# Substitutions in a helical minibinder against CutA

The starting design is a 76-residue minibinder that lays two helices against the divalent-cation tolerance protein CutA from unclassified Euryarchaeota. Nothing here is measured in a lab: every structure and outcome is a computed prediction.

Target: MARQAHIRDLNHPYGDRLNPRKYTSRIMSVVKVTTTLPISWKEFEVGEWAHTFLTEGVVACVQIDKIRSMYYWESRANSEEEWRISITTDISILTQLIQSIESVHPYDTPQIIWSAVNSNENYSKWVKEAIK

Starting binder: NLREQRRRDELDELREQFKILRDELRNLVREIRELREEGDSEENIEEVREARREKMKDFRKYSKKIQKVLEKLAKQ

Predicted complex (target, then binder):
């Protein structure tokens, strides 16, 4: 429990414990990137697609799952299955990763979205070590 | 095992061809972006897009070849 630790650390600047930005993207930004692939692809094809980013050294981890996407189009509710590709990488190589995804994406205009996320320090170090 | 090593060499060659294909696809995407920035005609841009879509078919073909090699390795 950390209720008193900040105050009792006489060698630690008080402001550091009150600064939430100490744990945010400023230090080591882990980025989650998401895109989708058509359900008509076989699971193995999706796996080989994802494998290319690992060999290129632009990702730390790729997670693949089947999802149902629901949306309105032309005033009709639509529902379809697709592959969701969830990628963990470092902010330093994000631009290269986005370009790589675009280059091998089956769509002309793929959905590629990302956000910087907080992580524990050892994990962010591992992510940075996993990329080239 | 000599048979396993030959299949691993085949896998390595196929994945090297994937790297080359990926680089070619990246170059085509860059060309499309440059043509748009220069305000080139939609006809010229679409020609490069079609070349990219055609090249993308090779991507799936190599994926199938790699799958076959991996299946043979898994049986050992």

Binder F18, L25, M56 and F59 cover a patch formed by target W41, W49, T52 and V104. Around it, binder arginines pair with target E45, E48, E56, E102 and D108. This design serves as the first lead.

## R15K and R53V

Binder R15 pairs with target E48 and touches H51, while binder R53 pairs with target D108. The short version for R15K with R53V: binding is predicted to worsen. The mutant has no reliable placement and is dropped. Losing the charge opposite target D108 may contribute, but neither substitution is isolated.

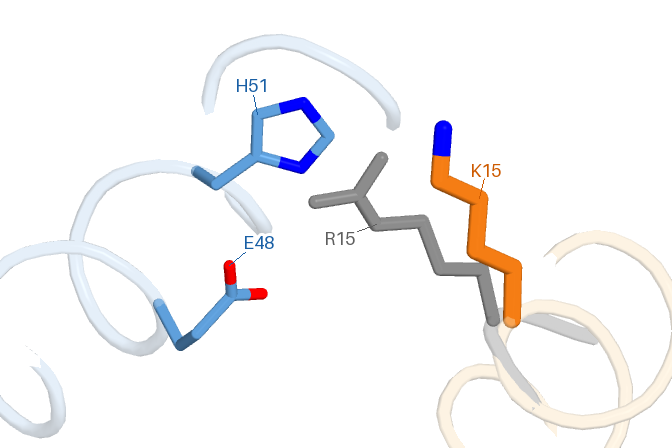
R15K overlaid on the earlier pose near target E48 and H51, with the old side chain gray, the new one orange and target residues blue. Each close-up shows one of several predicted models, with close polar atoms joined by dashes; the text follows the consensus of the predictions, so the two can differ.

## R22Y

Binder R22 pairs with target E56, touches V104 and hydrogen-bonds to the T52 backbone. With R22Y present, the predicted grip stays about the same, so the lead stands. Tyrosine cannot make the salt bridge, but the pose is too uncertain to show whether anything compensates.

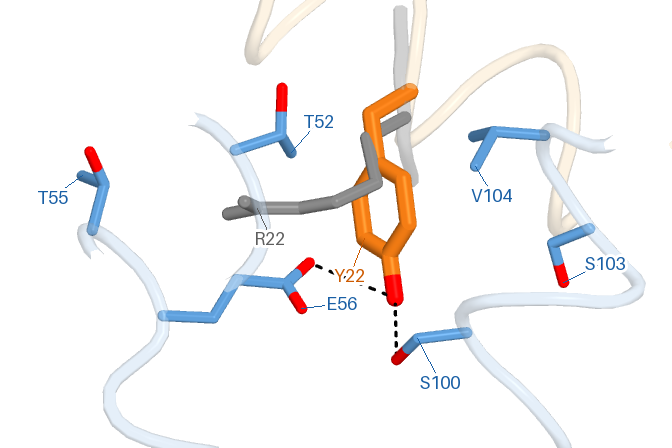
R22Y beside target T52, E56 and V104.

## I66Y and Q67Y

On helix 2, I66 rests against target E48 and Q67 against target F44. Once both become tyrosine, the design is modelled as neither a tighter nor a weaker binder. The rings cannot be placed with confidence, and neither is kept.

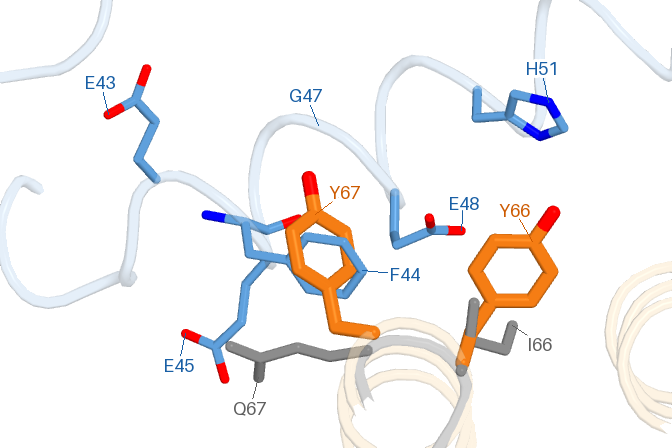
Q67Y and I66Y overlaid on the earlier pose near target F44 and E48.

## R52K and K64E

Binder R52 hydrogen-bonds to the backbone of target E102 and H105, while binder K64 has no steady partner. Should R52K and K64E be made, recognition is expected to improve, and this mutant becomes the current lead. K52 retains both backbone bonds, and E64 now meets target F44. The shorter cation or the added packing could account for the gain.

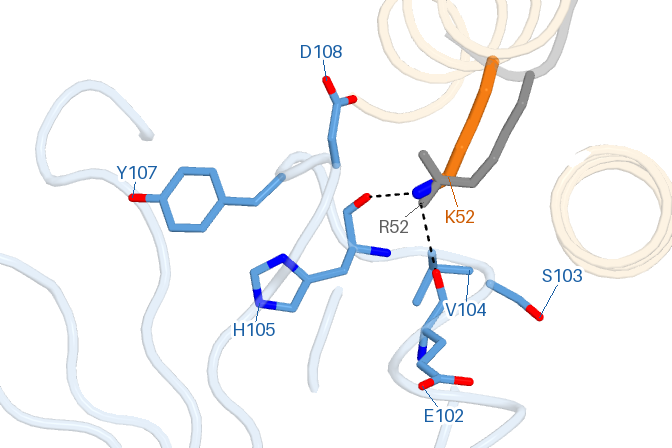
R52K beside target E102 and H105.

## F18R and R60W

Binder F18 lies against target E48 and T52, and binder R60 leans on target W41 while pairing with E45. The short version for this pair: far worse predicted binding. No dependable pose emerges, and the lead is unchanged. Putting a charge into a packing position and trading a salt bridge for a bulky ring are both plausible costs.

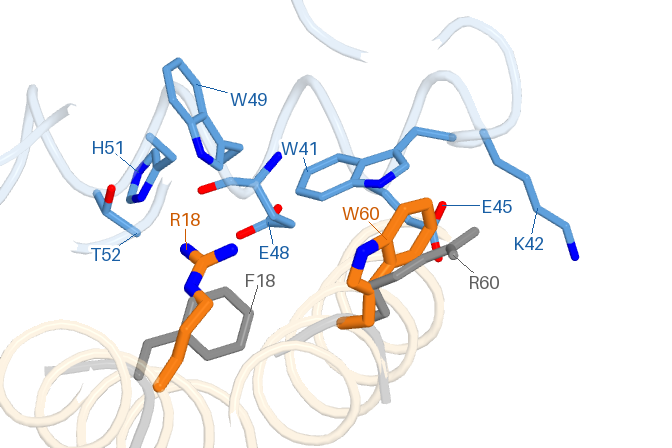
R60W and F18R overlaid on the earlier pose near target W41, E45, E48 and T52.

## K52S and F59I

Binder K52 bonds to the target backbone at E102 and H105, and binder F59 sits against target W41, W49 and T52. With K52S and F59I present, the computed hold loosens greatly. The mutant lacks a settled pose and is discarded. Serine is probably too short to reach that backbone, and isoleucine may underfill the aromatic patch.

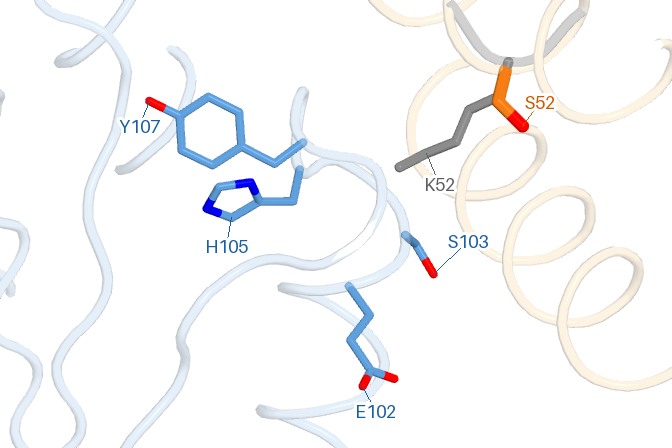
K52S overlaid on the earlier pose near target E102 and H105.

## R53K and R60L

Binder R53 and R60 form salt bridges with target D108 and E45, respectively. Once R53K and R60L are introduced, predicted affinity is about level, and the lead stays. K53 only grazes target D108, while L60 still lies against target W41 and E45. Binder R22 gains a bond to the target T52 backbone, and binder E46 no longer sits near the like-charged target D108. These shifts may offset the lost bridges.

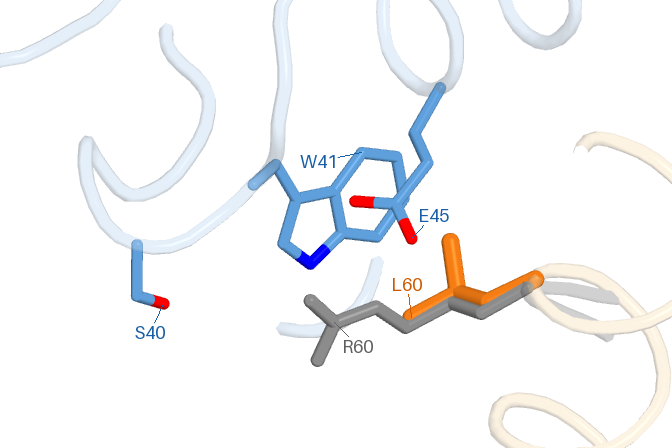
R60L beside target S40, W41 and E45.

## V29T

On helix 1, V29 touches target S103. Should V29T be made, modelled recognition improves, making this the current lead. T29 keeps that contact, and its hydroxyl may suit a polar neighbour while preserving valine's shape. The contacts do not clearly explain the gain, since binder F18 loses target T52 and binder K52 loses its bond to target H105.

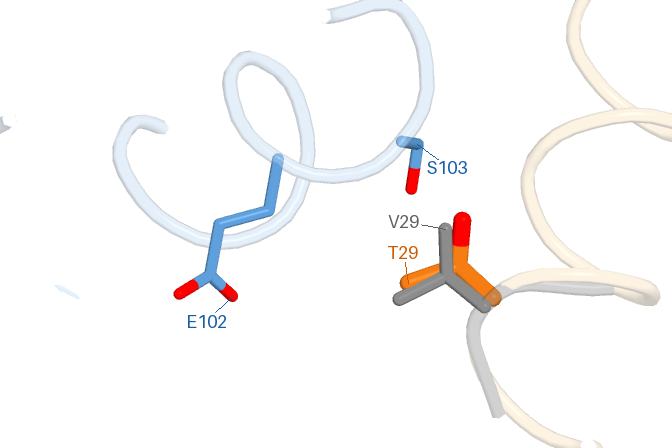
V29T beside target E102 and S103.

## R15M and T29S

Binder R15 engages target E48 and H51, and binder T29 meets target S103. In short, R15M with T29S is predicted to bind far worse. Its placement is uncertain, and it is set aside. Methionine offers the glutamate no hydrogen-bond donor, and serine lacks threonine's methyl group, so either could be responsible.

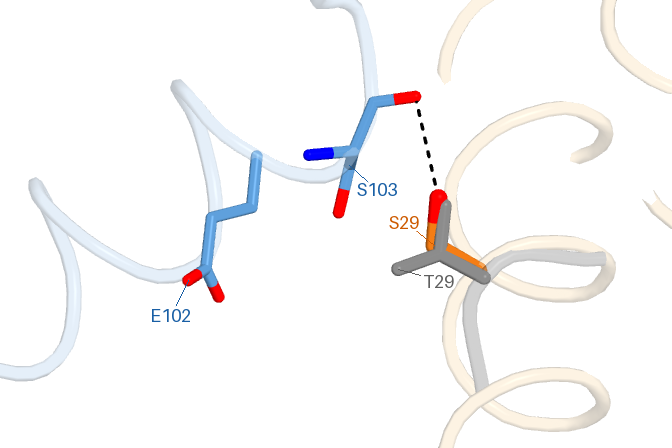
T29S beside target E102 and S103.

## T29R and R60Y

Binder T29 touches target S103, while binder R60 contacts target W41 and E45. Provided T29R and R60Y are present, the hold is expected to loosen, so neither is kept. Yet R29 gains a salt bridge to target E102, Y60 hydrogen-bonds to target W41, and binder K52 regains target H105. Losing the bridge to target E45, or adding bulk at position 29, may outweigh these contacts.

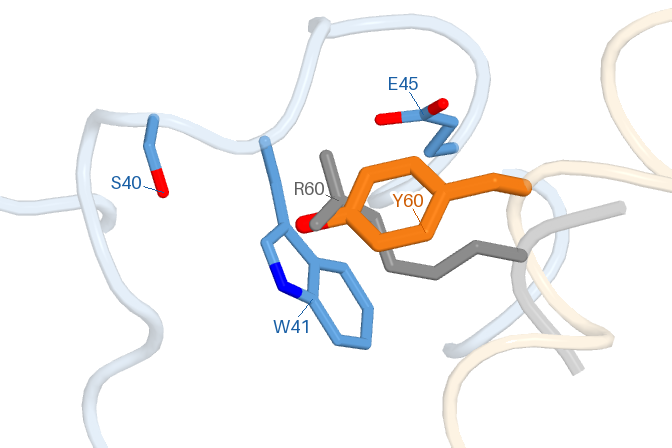
R60Y beside target S40, W41 and E45.

## T29R and F59I

In the current lead, T29 meets target S103 and F59 rests on target W49 and V104. Once T29R and F59I are introduced, the design becomes a weaker binder in the prediction, and the lead stands. R29 reaches target E102 and the backbone of Y107 and D108, but I59 has no steady contact. Extra polar bonds at the rim may be unable to replace central aromatic packing.

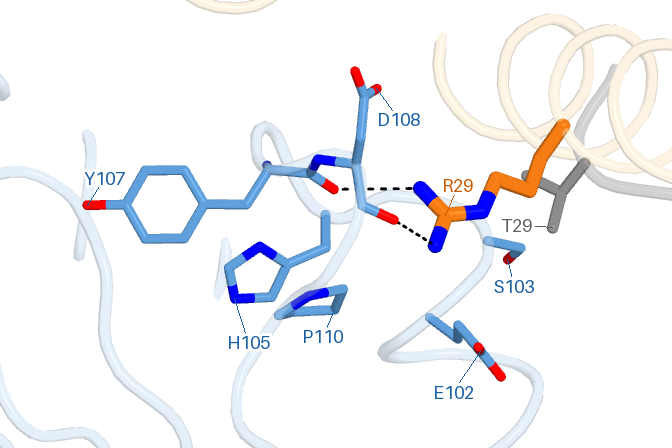
T29R beside target E102, S103, Y107 and D108.

## M56I and Q67H

Binder M56 touches target W41, V104 and P106, and binder Q67 touches target F44. Should M56I and Q67H be made, predicted recognition improves, and both carry forward. I56 keeps target V104 and P106, and H67 stays on target F44. A less flexible hydrophobic side chain or ring-against-ring packing could be helping.

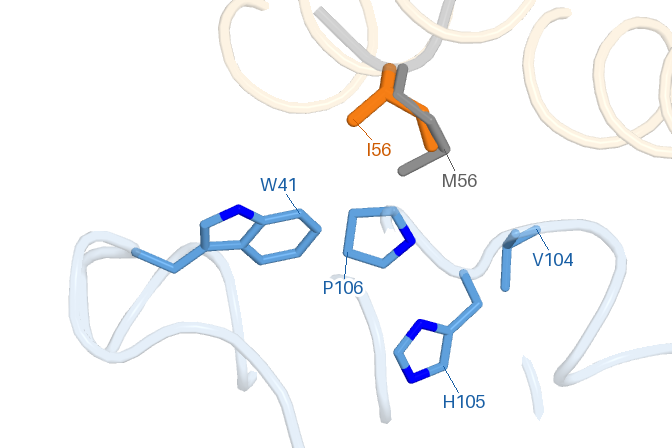
M56I beside target W41, V104 and P106.

## L25I and S63A

Binder L25 meets target V104, and binder S63 sits against target E45 and E48. The short version for L25I with S63A: better computed binding, and a new lead. Both positions keep their partners. Binder F18 regains target T52, binder R49 pairs with target D108, and binder K52 switches from the target E102 backbone to that of H105. Alanine's preference for helices, or subtle repacking around isoleucine, may seat the binder better.

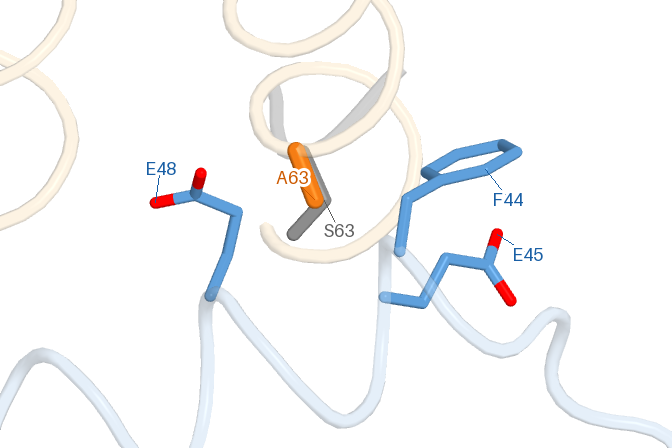
S63A beside target F44, E45 and E48.

## R15Y and D23N

Binder R15 pairs with target E48, while binder D23 makes no steady contact. With R15Y and D23N present, the modelled hold tightens, and the mutant becomes the current lead. Y15 both hydrogen-bonds to target E48 and lies against it, which may more than replace the salt bridge. N23 stays free of the target but could influence neighbouring R22, which trades its backbone bond for bonds to the side chains of target T52 and S100.

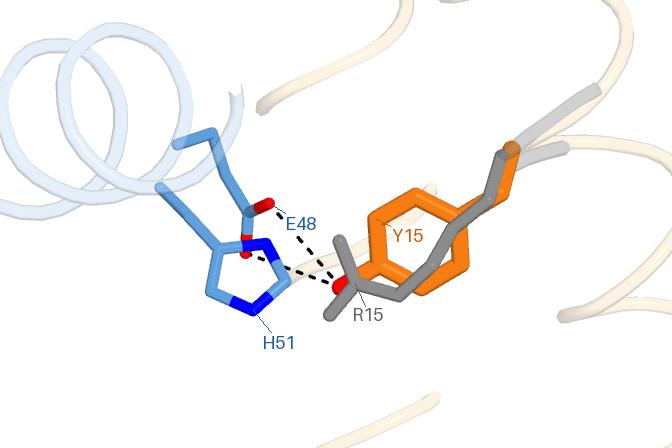
R15Y beside target E48 and H51.

## R7Y and L70K

Binder R7 has no steady partner, and binder L70 only brushes target E48. Once R7Y and L70K are introduced, the design is predicted to bind more tightly, and both are kept. K70 forms a salt bridge with target E48, while Y7 remains unengaged. The new charge pair is the likelier cause, though it is not tested alone.

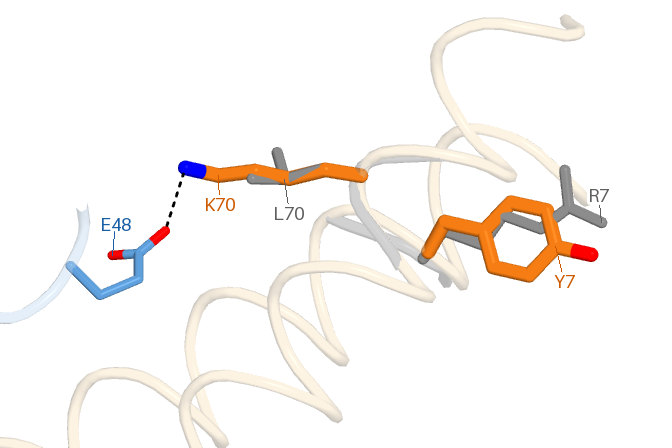
L70K and R7Y shown with target E48.

## K52Y and A63K

Binder K52 bonds to the target H105 backbone, and binder A63 fits against target E45 and E48. Should K52Y and A63K be made, predicted recognition deteriorates sharply, so the lead stays. The binder adopts a different pose, with Y52 at target E48 and W49, and K63 bonding to the backbone of target E102, H105 and Y107. Lysine may not fit alanine's space, or tyrosine may fail as a backbone anchor.

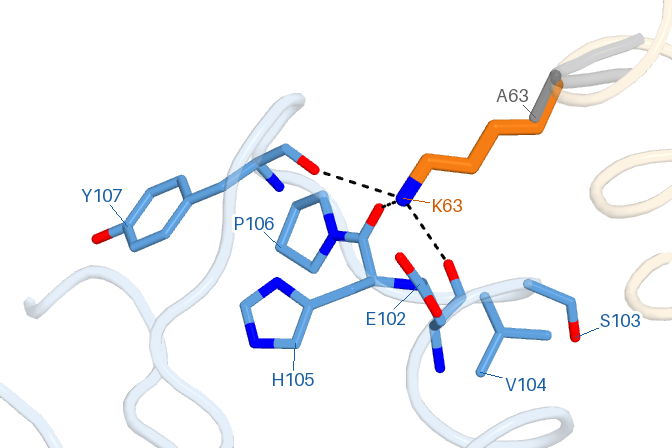
A63K near target E102, H105 and Y107, with the old binder overlaid on the new pose.

## The best design and what CutA favors

The best design carries R7Y, R15Y, D23N, L25I, V29T, R52K, M56I, S63A, K64E, Q67H and L70K. Its interface is confidently modelled, and its predicted binding is far better than that of the starting design.

Final binder: NLREQRYRDELDELYEQFKILRNEIRNLTREIRELREEGDSEENIEEVREAKREKIKDFRKYAEKIHKVKEKLAKQ

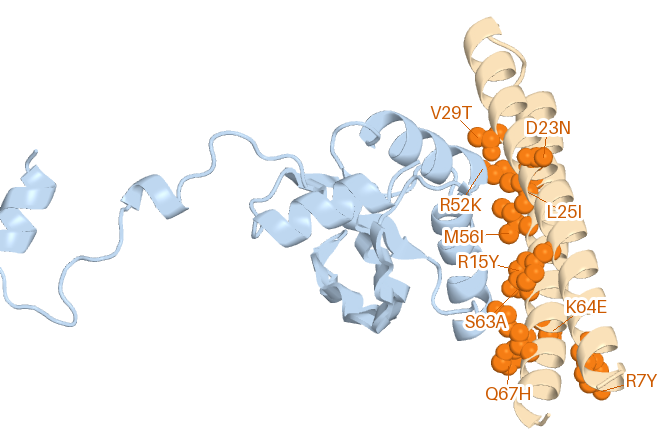
The final complex, with the target pale blue, the binder pale orange and side chains that differ from the start as orange spheres.

The predictions favor a hydrophobic centre: aromatic F18 and F59 against target T52 and W49, with I25 and I56 covering target V104, W41 and P106. Around it they favor positive charge, with binder R22 and R26 at target E56, R49 at target D108, R60 at target E45 and K70 at target E48. Binder K52 supplies a long donor for the target H105 backbone, Y15 a ring and hydroxyl for target E48, and E64 and H67 packing for target F44. Compact residues suit binder positions 29 and 63: threonine, which in the final model bonds to the target S103 backbone, and alanine.

The predictions disfavor mutants that remove the rings at binder 18 or 59, put aromatics at 60, remove the cation at 52, or place long side chains at 29 or 63, even when new polar contacts appear. Because most substitutions come in pairs, these preferences for single positions remain inferences.